The surface covered by this binder, on a bacterial HEPN domain-containing protein, ran from a helical face, where acidic side chains bordered leucines and aromatic rings, to a long loop rich in proline and tyrosine. The binder was a 92-residue miniprotein that lay across it using its second and third helices. All structures and binding outcomes here were computed by a predictive model, and none was measured experimentally.

Target sequence: MRAEAERWFRFAEEDLRVAALVFEEQIYTQTCFHAQQAVEKILKGLLVYQERLPPKTHALLYLWEQLSPNPLSDFKEEISLLNLFYAPTRYPDALPGSLPDGYPSKDIAEKALQWATAIYQRAQEYIKRSAIE

Starting binder: SNVEYLSKKEYSAIVEEAIEAFRTLIFKELGISDDPNDRKHPFAELFLEIVKQQMRALIKAYSTDGKIPAQKLARIVAFFREDADEYIRNLQ

In silico complex, binder last:
């Protein structure tokens, strides 16, 4: 249980590192995709930490709703927007990273990265607090 | 075949009309003020900006010589209408 949750958080951290690196390289499609992927893994890791079986879904708000207690209760709107960046099945005729220049803008990619980073930090604070007990 | 193609001017107008329709729907269903001086729901506006950027990107991906088949544009608009409906459901 704890070891499985730690694997989810490690994979989420890897996605965040990739998102930050590709953001610096001005590859904003990959920034947004990996920010979304990081949050999905954070949510699944939190569910595993709370001794729940994470649903097999990419719907971030569905995962978010299952958290009890919910350390991310104030991130509902950010999470709803991050779900828009799950590209592999949204565009039947386009692949991730194949969208034309100008989407997403730098501003959108920066927000996605900032939201995912804040969500990761909040999840780590929650785990740390719970472990002290 | 009888494929109607839309120029950049034509599809840009359709995109702007769709975004305004989505805005009207979202603001009505979520009870958000439509007054430009009183619009204080930055996430709804950001949702609309993300959708607009995604629509433009898809139009460019499906375009040939700066034109898009009208049926493809209609499918793109319908696809993002479903995103607007889901946004509303998620935040009601």
């Amino acid at each position: 249980m704890r070891a499985e949750a730690e694997r989810w958080f490690r994979f989420a951290e890897e996605d965040l590192r990739v998102a930050a690196l590709v953001f610096e390289e001005q590859i904003y499609t990959q920034t947004c995709f990996h920010a979304q992927q990081a949050v999905e893994k954070i949510l699944k890791g939190l569910l595993v930490y709370q001794e729940r079986l994470p649903p097999k879904t990419h719907a971030l708000l569905y995962l978010w709703e299952q958290l009890s207690p919910n350390p991310l209760s104030d991130f509902k709107e950010e999470i709803s927007l991050l779900n828009l960046f799950y590209a592999p099945t949204r565009y039947p005729d386009a692949l991730p990273g194949s969208l034309p220049d100008g989407y997403p803008s730098k501003d959108i990619a920066e927000k996605a990265l900032q939201w995912a980073t804040a969500i990761y930090q909040r999840a780590q604070e929650y785990i740390k607090r719970s472990a002290i007990e | 075949s009888n494929v109607e193609y839309l120029s950049k001017k034509e599809y840009s107008a359709i995109v702007e009309e769709a975004i305004e329709a989505f805005r009207t729907l979202i603001f009505k269903e979520l009870g958000i003020s439509d007054d430009p001086n009183d619009r204080k729901h930055p996430f709804a506006e950001l949702f609309l900006e993300i959708v607009k950027q995604q629509m433009r990107a898809l139009i460019k991906a499906y375009s040939t010589d700066g034109k898009i088949p009208a049926q493809k544009l209609a499918r793109i608009v319908a696809f993002f209408r479903e995103d607007a409906d889901e946004y509303i459901r998620n935040l009601q």

Substitutions always refer to the binder. Each variant was compared with the baseline, meaning the best design up to that point.

The first variant was H41Y/Q53V. H41 had hydrogen-bonded to target E77, while Q53 had rested against target Y103 and I108 and hydrogen-bonded to both the side chain and backbone of S105. Computed binding went down. Y41 found no stable partner, and V53 kept only target Y103. Valine's side chain cannot form hydrogen bonds, so lost polar contacts were a plausible cause, although either position could have been responsible.

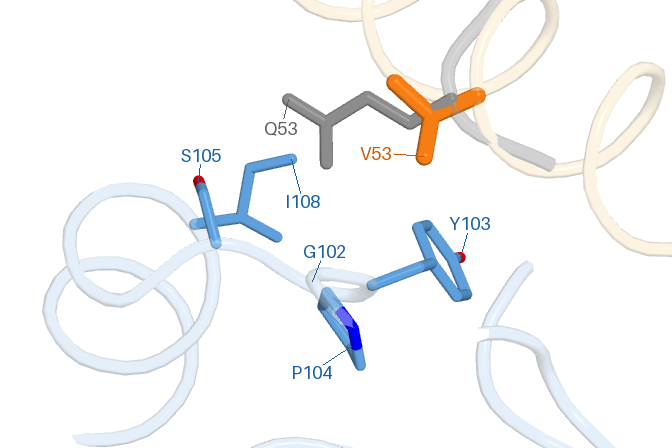
Q53V near target Y103, S105 and I108, with the old side chain in gray, the new one in orange and target residues in blue. Dashes in these pictures mark polar contacts in a single prediction; only those that persist from model to model count as bonds in the text.

F43K/K60E changed both ends of the second helix. F43 had lain against target E77, E78, L81 and W115, and K60 against target P100. The pair came out behind in the prediction. K43 formed a salt bridge with target E78 but gave up L81 and W115, and E60 only grazed the proline. The new charge pair apparently did not repay the lost hydrophobic packing.

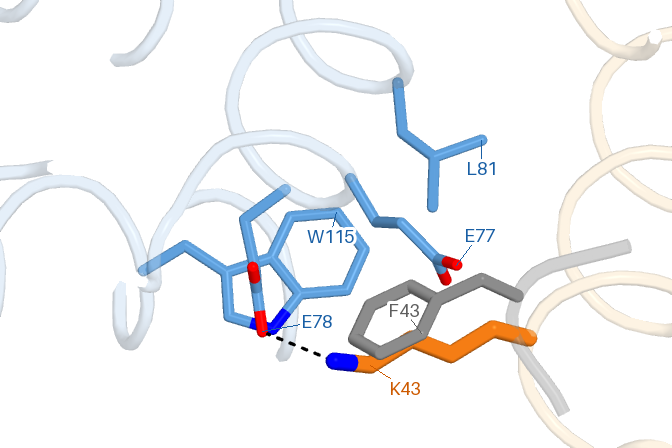
F43K among target E77, E78, L81 and W115.

In E49A/Y62E, the original glutamate had only brushed target I108, and the tyrosine had leaned on target D93. The substitutions were predicted to be tolerated, with no gain, so the baseline stayed. Neither new residue held a steady contact, which suggested that the old ones had contributed little, though a new salt bridge from binder R39 to target E78 may have compensated.

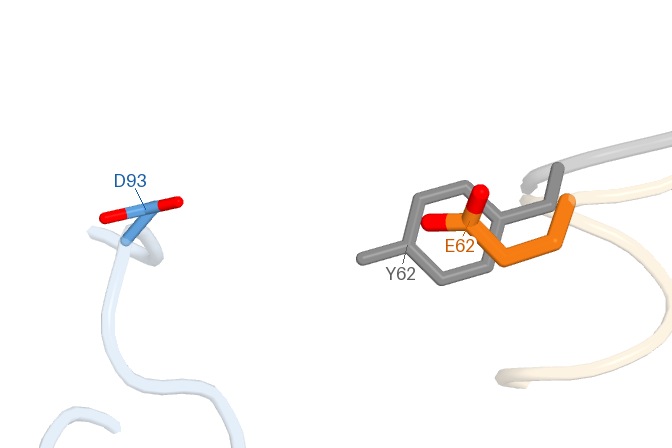
Y62E beside target D93.

Y87N/N90W altered the end of the third helix, where Y87 had touched target L81, and N90 had met target L61 and made a backbone hydrogen bond with K76. Computed binding fell sharply. N87 hydrogen-bonded to target N83, and W90 lay against target L61 and Y62 without the backbone bond. Binder F43 also lost target E78 and W115, so the pair may have disturbed how the whole binder sat.

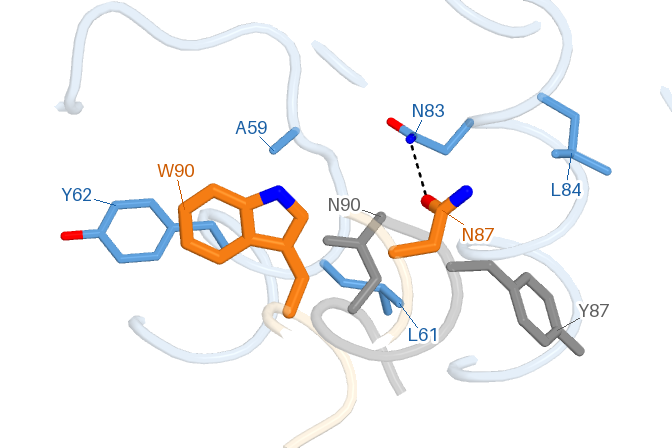
Y87N/N90W near target L61, Y62 and N83, with the old binder superimposed on the new pose.

F43H/L46Y replaced two residues that had shared target L81 and W115, with L46 also reaching target K111. This was predicted to be severely damaging. The binder could no longer be placed reliably, leaving no new contacts to interpret. One reasonable guess was that polar groups were poorly suited to this largely hydrophobic patch.

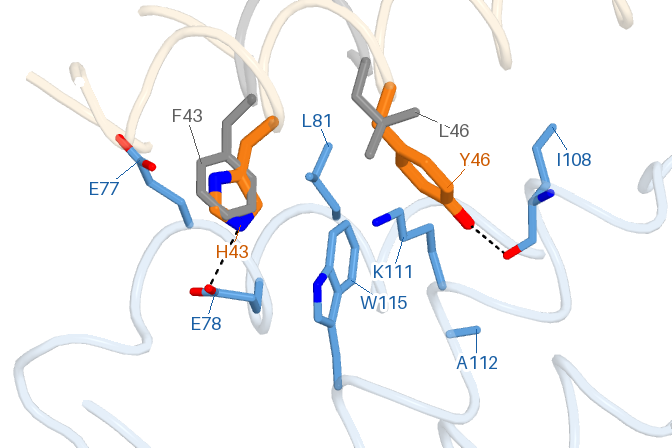
F43H/L46Y with target E77, E78, L81, K111 and W115.

Next came A57Y/Y62F. A57 had sat against target P100 and Y103, and Y62 against target D93. The variant was inferior by the score. Both new rings kept those partners, while binder Q53 lost target I108 and binder R39 gained salt bridges to target E77 and E78. The contacts offered no clear explanation for the decline.

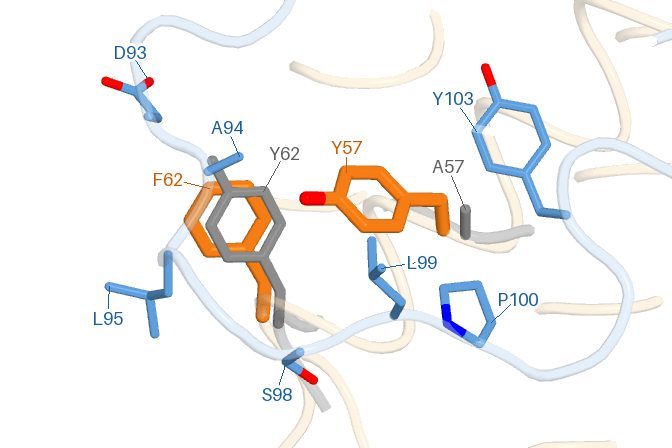
A57Y/Y62F along the target loop carrying D93, P100 and Y103.

E49R/Q54N paired a peripheral position near target I108 with a heavily connected one. Q54 had hydrogen-bonded to target R90, Y91, Y103 and the backbone of L84. The combination was predicted to weaken binding. R49 gained a salt bridge with target D107, but N54 retained only target Y103, and neighboring Q53 lost its bonds to target S105. Asparagine, one methylene shorter than glutamine, probably could not span the same network.

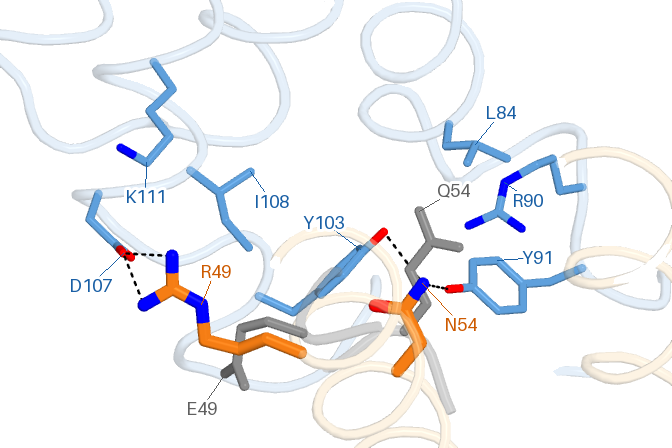
E49R/Q54N with target L84, R90, Y91, Y103 and D107.

A61Q/L91M exchanged an alanine that had skimmed target P100 and a leucine that had rested on target K76 and E77. Computed binding went up, and this variant became the baseline. Q61 lightly touched target L95 and P100, and M91 lay against target E77. Longer, flexible side chains may have fitted the edges of the site better, but these small contact changes did not explain the gain or show which substitution supplied it.

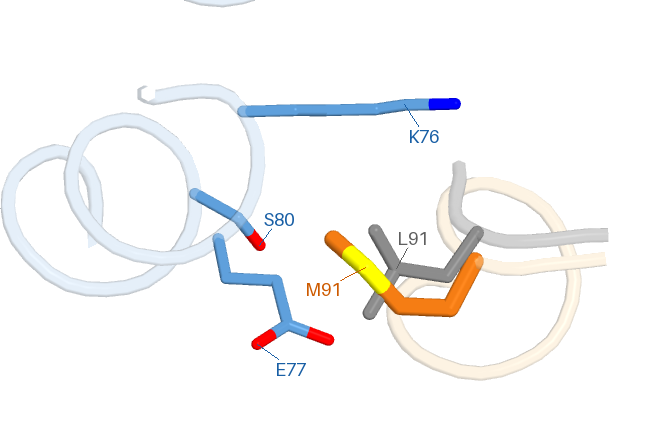
L91M beside target K76, E77 and S80.

On that background, L58F/Y62R changed a leucine that had contacted target Y91 and a tyrosine that by then only grazed target D93 and A94. The prediction was essentially level, and neither substitution was kept. F58 and R62 both settled against target Y91, which seemed able to accept different neighbors without rewarding the exchange.

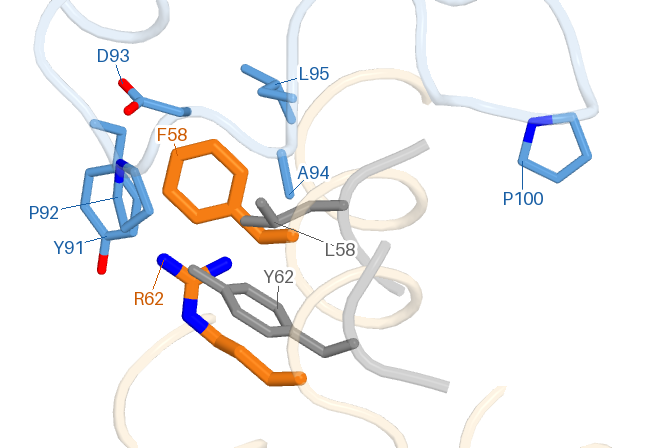
L58F/Y62R around target Y91, P92, D93 and A94.

A57K/Q61Y also faced the target loop, where A57 had met P100 and Y103 and binder Q61 had made only glancing contact. Computed binding hardly moved, leaving the baseline in place. K57 hydrogen-bonded to target T29 and the Y103 backbone, and Y61 spread over target A94, S98, L99 and P100. However, binder Q54 lost its hydrogen bonds to target R90 and Y103, so gains at the rim may have been cancelled at the center.

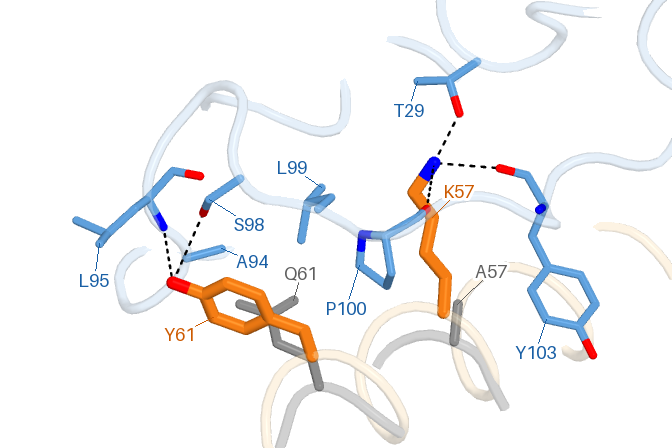
A57K/Q61Y with target T29, A94, L99, P100 and Y103.

V3I/D83L combined a loop position that had no stable target contact with an aspartate that had formed a salt bridge to target R90. It came out ahead in the prediction, and both substitutions were carried forward. I3 remained out of contact, L83 lightly touched target L84 and R90, and binder E86 took over the salt bridge. Leucine may have suited the nonpolar surroundings while the arginine still had a partner, although its effect was not separated from that of V3I.

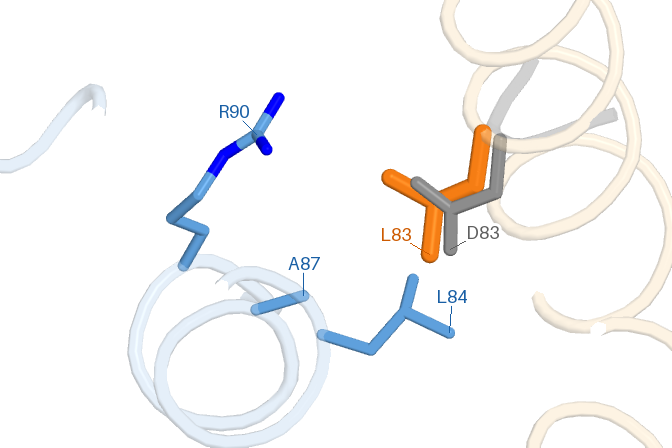
D83L near target L84, A87 and R90.

In Q53E/R75K, the glutamine had been hydrogen-bonded to target S105, and the arginine had just reached target Y91. Computed binding dropped relative to the new baseline. K75 made much the same marginal contact, whereas E53 stayed on target Y103 but lost both bonds to S105. Glutamate has nearly the shape of glutamine, so its charge or its lack of a hydrogen-bond donor was the likely problem.

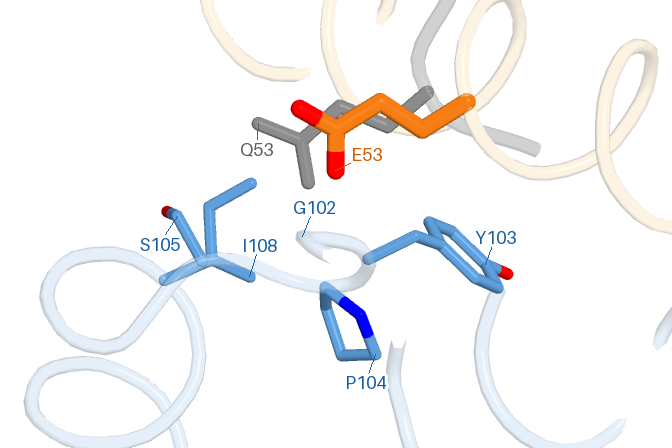
Q53E beside target Y103, P104 and S105.

Q53E/Y62E combined the same glutamine substitution with replacement of Y62, which in this baseline lay against target Y91 and hydrogen-bonded to the P92 backbone. By the score, it was inferior. The bonds to target S105 vanished again, and E62 had no lasting contact. The repetition strengthened the case against glutamate at position 53, though losing the tyrosine could also have mattered here.

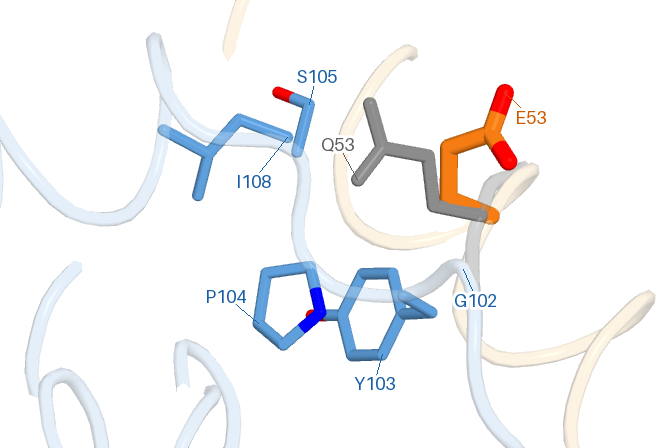
Q53E with target G102, Y103, S105 and I108.

K72E/N90D introduced two acids into the third helix. K72 had brushed target Y91, and N90 had contacted target L61 and K76. The change was predicted to be neutral and was not adopted. E72 hydrogen-bonded to target Y91, while D90 preserved both the packing and the backbone bond of the asparagine. Size therefore seemed more important than charge at position 90.

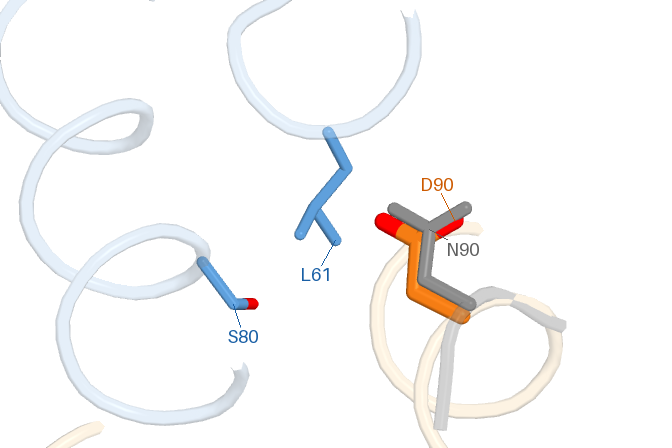
N90D near target L61 and S80.

F43M/R75D replaced the ring that lay on target E77, E78 and W115, along with the arginine at the fringe of target Y91. The prediction put it behind the baseline. M43 reached all the ring's partners plus target L81, and D75 remained marginal. The contacts did not account for the loss, although a flexible chain might have covered the patch less effectively than a flat ring.

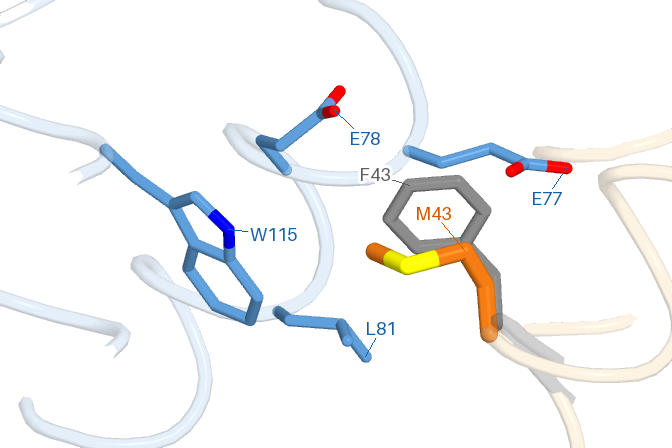
F43M among target E77, E78, L81 and W115.

With Y87L/N90W, the residues exchanged were a tyrosine that now only skimmed target S80 and L81 and the asparagine beside target L61. Computed binding declined. L87 grazed target S80, and W90 contacted target L61, Y62 and E65 while keeping the backbone bond. As with the earlier tryptophan variant, binder F43 lost target E78. Bulk at position 90 may have displaced the binder, but both variants also removed Y87.

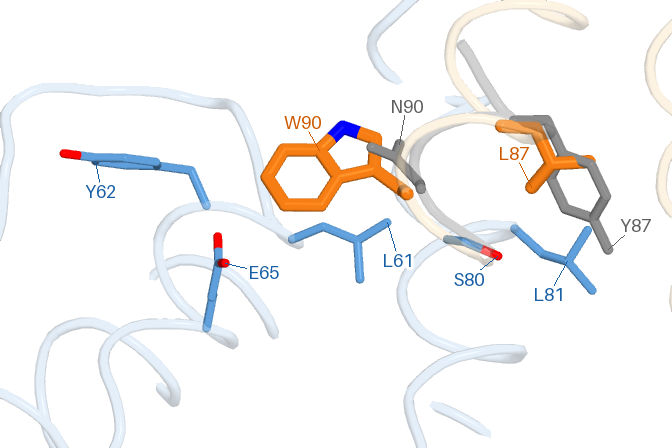
Y87L/N90W with target L61, Y62, E65, S80 and L81.

F43I/Q54I put isoleucine in place of the ring beside target W115 and the glutamine that hydrogen-bonded to target Y103 and the L84 backbone. It was predicted to weaken binding greatly. I43 still reached the ring's partners, and I54 touched target P88 and Y103, but the hydrogen bonds were gone and binder I50 lost target F85. Covering polar target groups without satisfying them probably added to any cost of removing the ring.

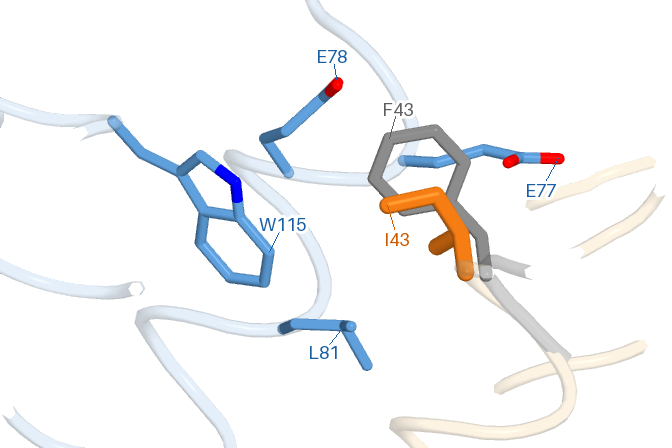
F43I against target E77, E78, L81 and W115.

F43M/F47W changed phenylalanines a helical turn apart, the first on target E77, E78 and W115 and the second on target L81 and L84. The result was inferior by the score. Both replacements kept those partners, and binder V51 gained target L84, so lost contacts were not the explanation. The shape of phenylalanine may simply have fitted better at one or both positions.

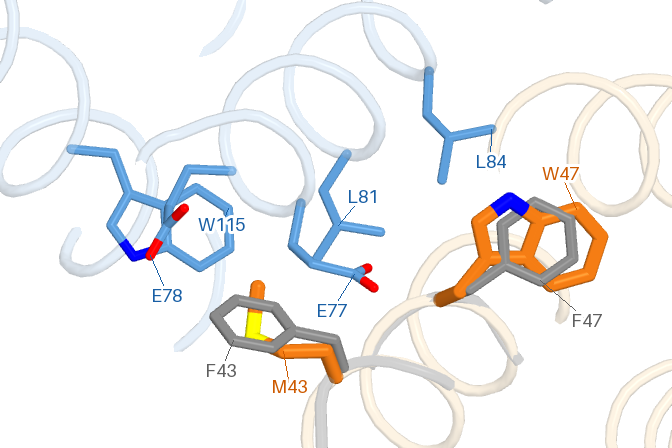
F43M/F47W with target E78, L81, L84 and W115.

Q53H/E86Y replaced the hydrogen-bonding partner of target S105 and the salt-bridge partner of target R90. Computed binding went down steeply, and the model gave no dependable arrangement of the complex. Any reason was therefore speculative, but with binder D83 already gone, removing E86 may have left the target arginine unpaired just as the serine lost its glutamine.

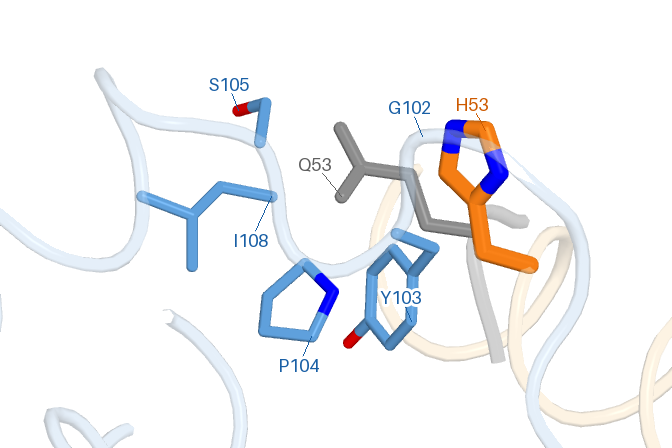
Q53H near target Y103, S105 and I108.

The best design overall was V3I/A61Q/D83L/L91M. Its predicted binding was far superior to that of the starting binder, and its interface was modelled with confidence.

Final binder: SNIEYLSKKEYSAIVEEAIEAFRTLIFKELGISDDPNDRKHPFAELFLEIVKQQMRALIKQYSTDGKIPAQKLARIVAFFRELADEYIRNMQ

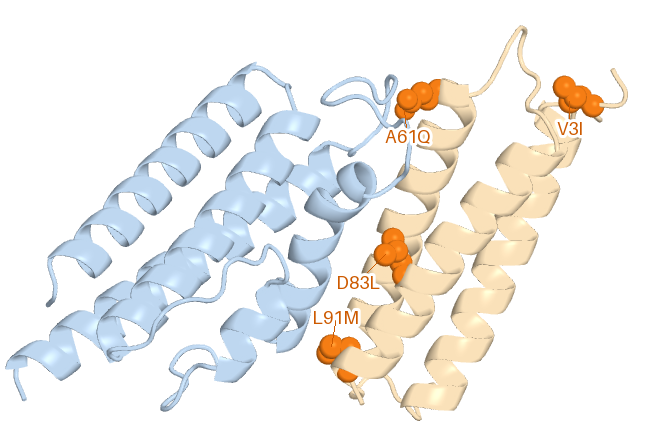
The final complex, with the target in pale blue, the binder in pale orange and side chains that differ from the start as orange spheres.

For this target, the predictions favored a second helix with a hydrophobic stretch followed by a polar one. Binder F43, L46, F47 and I50 covered the patch around target L81, L84, F85 and W115, and every variant that replaced F43 lost ground, even with another hydrophobic residue. Glutamine was favored at both 53 and 54, the first bonding to target S105 and the second to target Y103 and the L84 backbone. Because substitutions always came in pairs, these preferences were inferred from recurring patterns.

On the third helix, the predictions favored leucine at 83 with an acid at 86 to pair with target R90, a small polar residue at 90 and methionine at 91. The leucine was tested only alongside I3, and the methionine only alongside Q61. Binder positions 58, 61, 62 and 72, facing the target loop, accepted some variety. The changes to avoid were polar replacements in the hydrophobic stretch, loss of either central glutamine, and tryptophan at 90 combined with removal of Y87. Extra contacts at the rim did not raise computed binding when the central hydrogen bonds were lost along the way.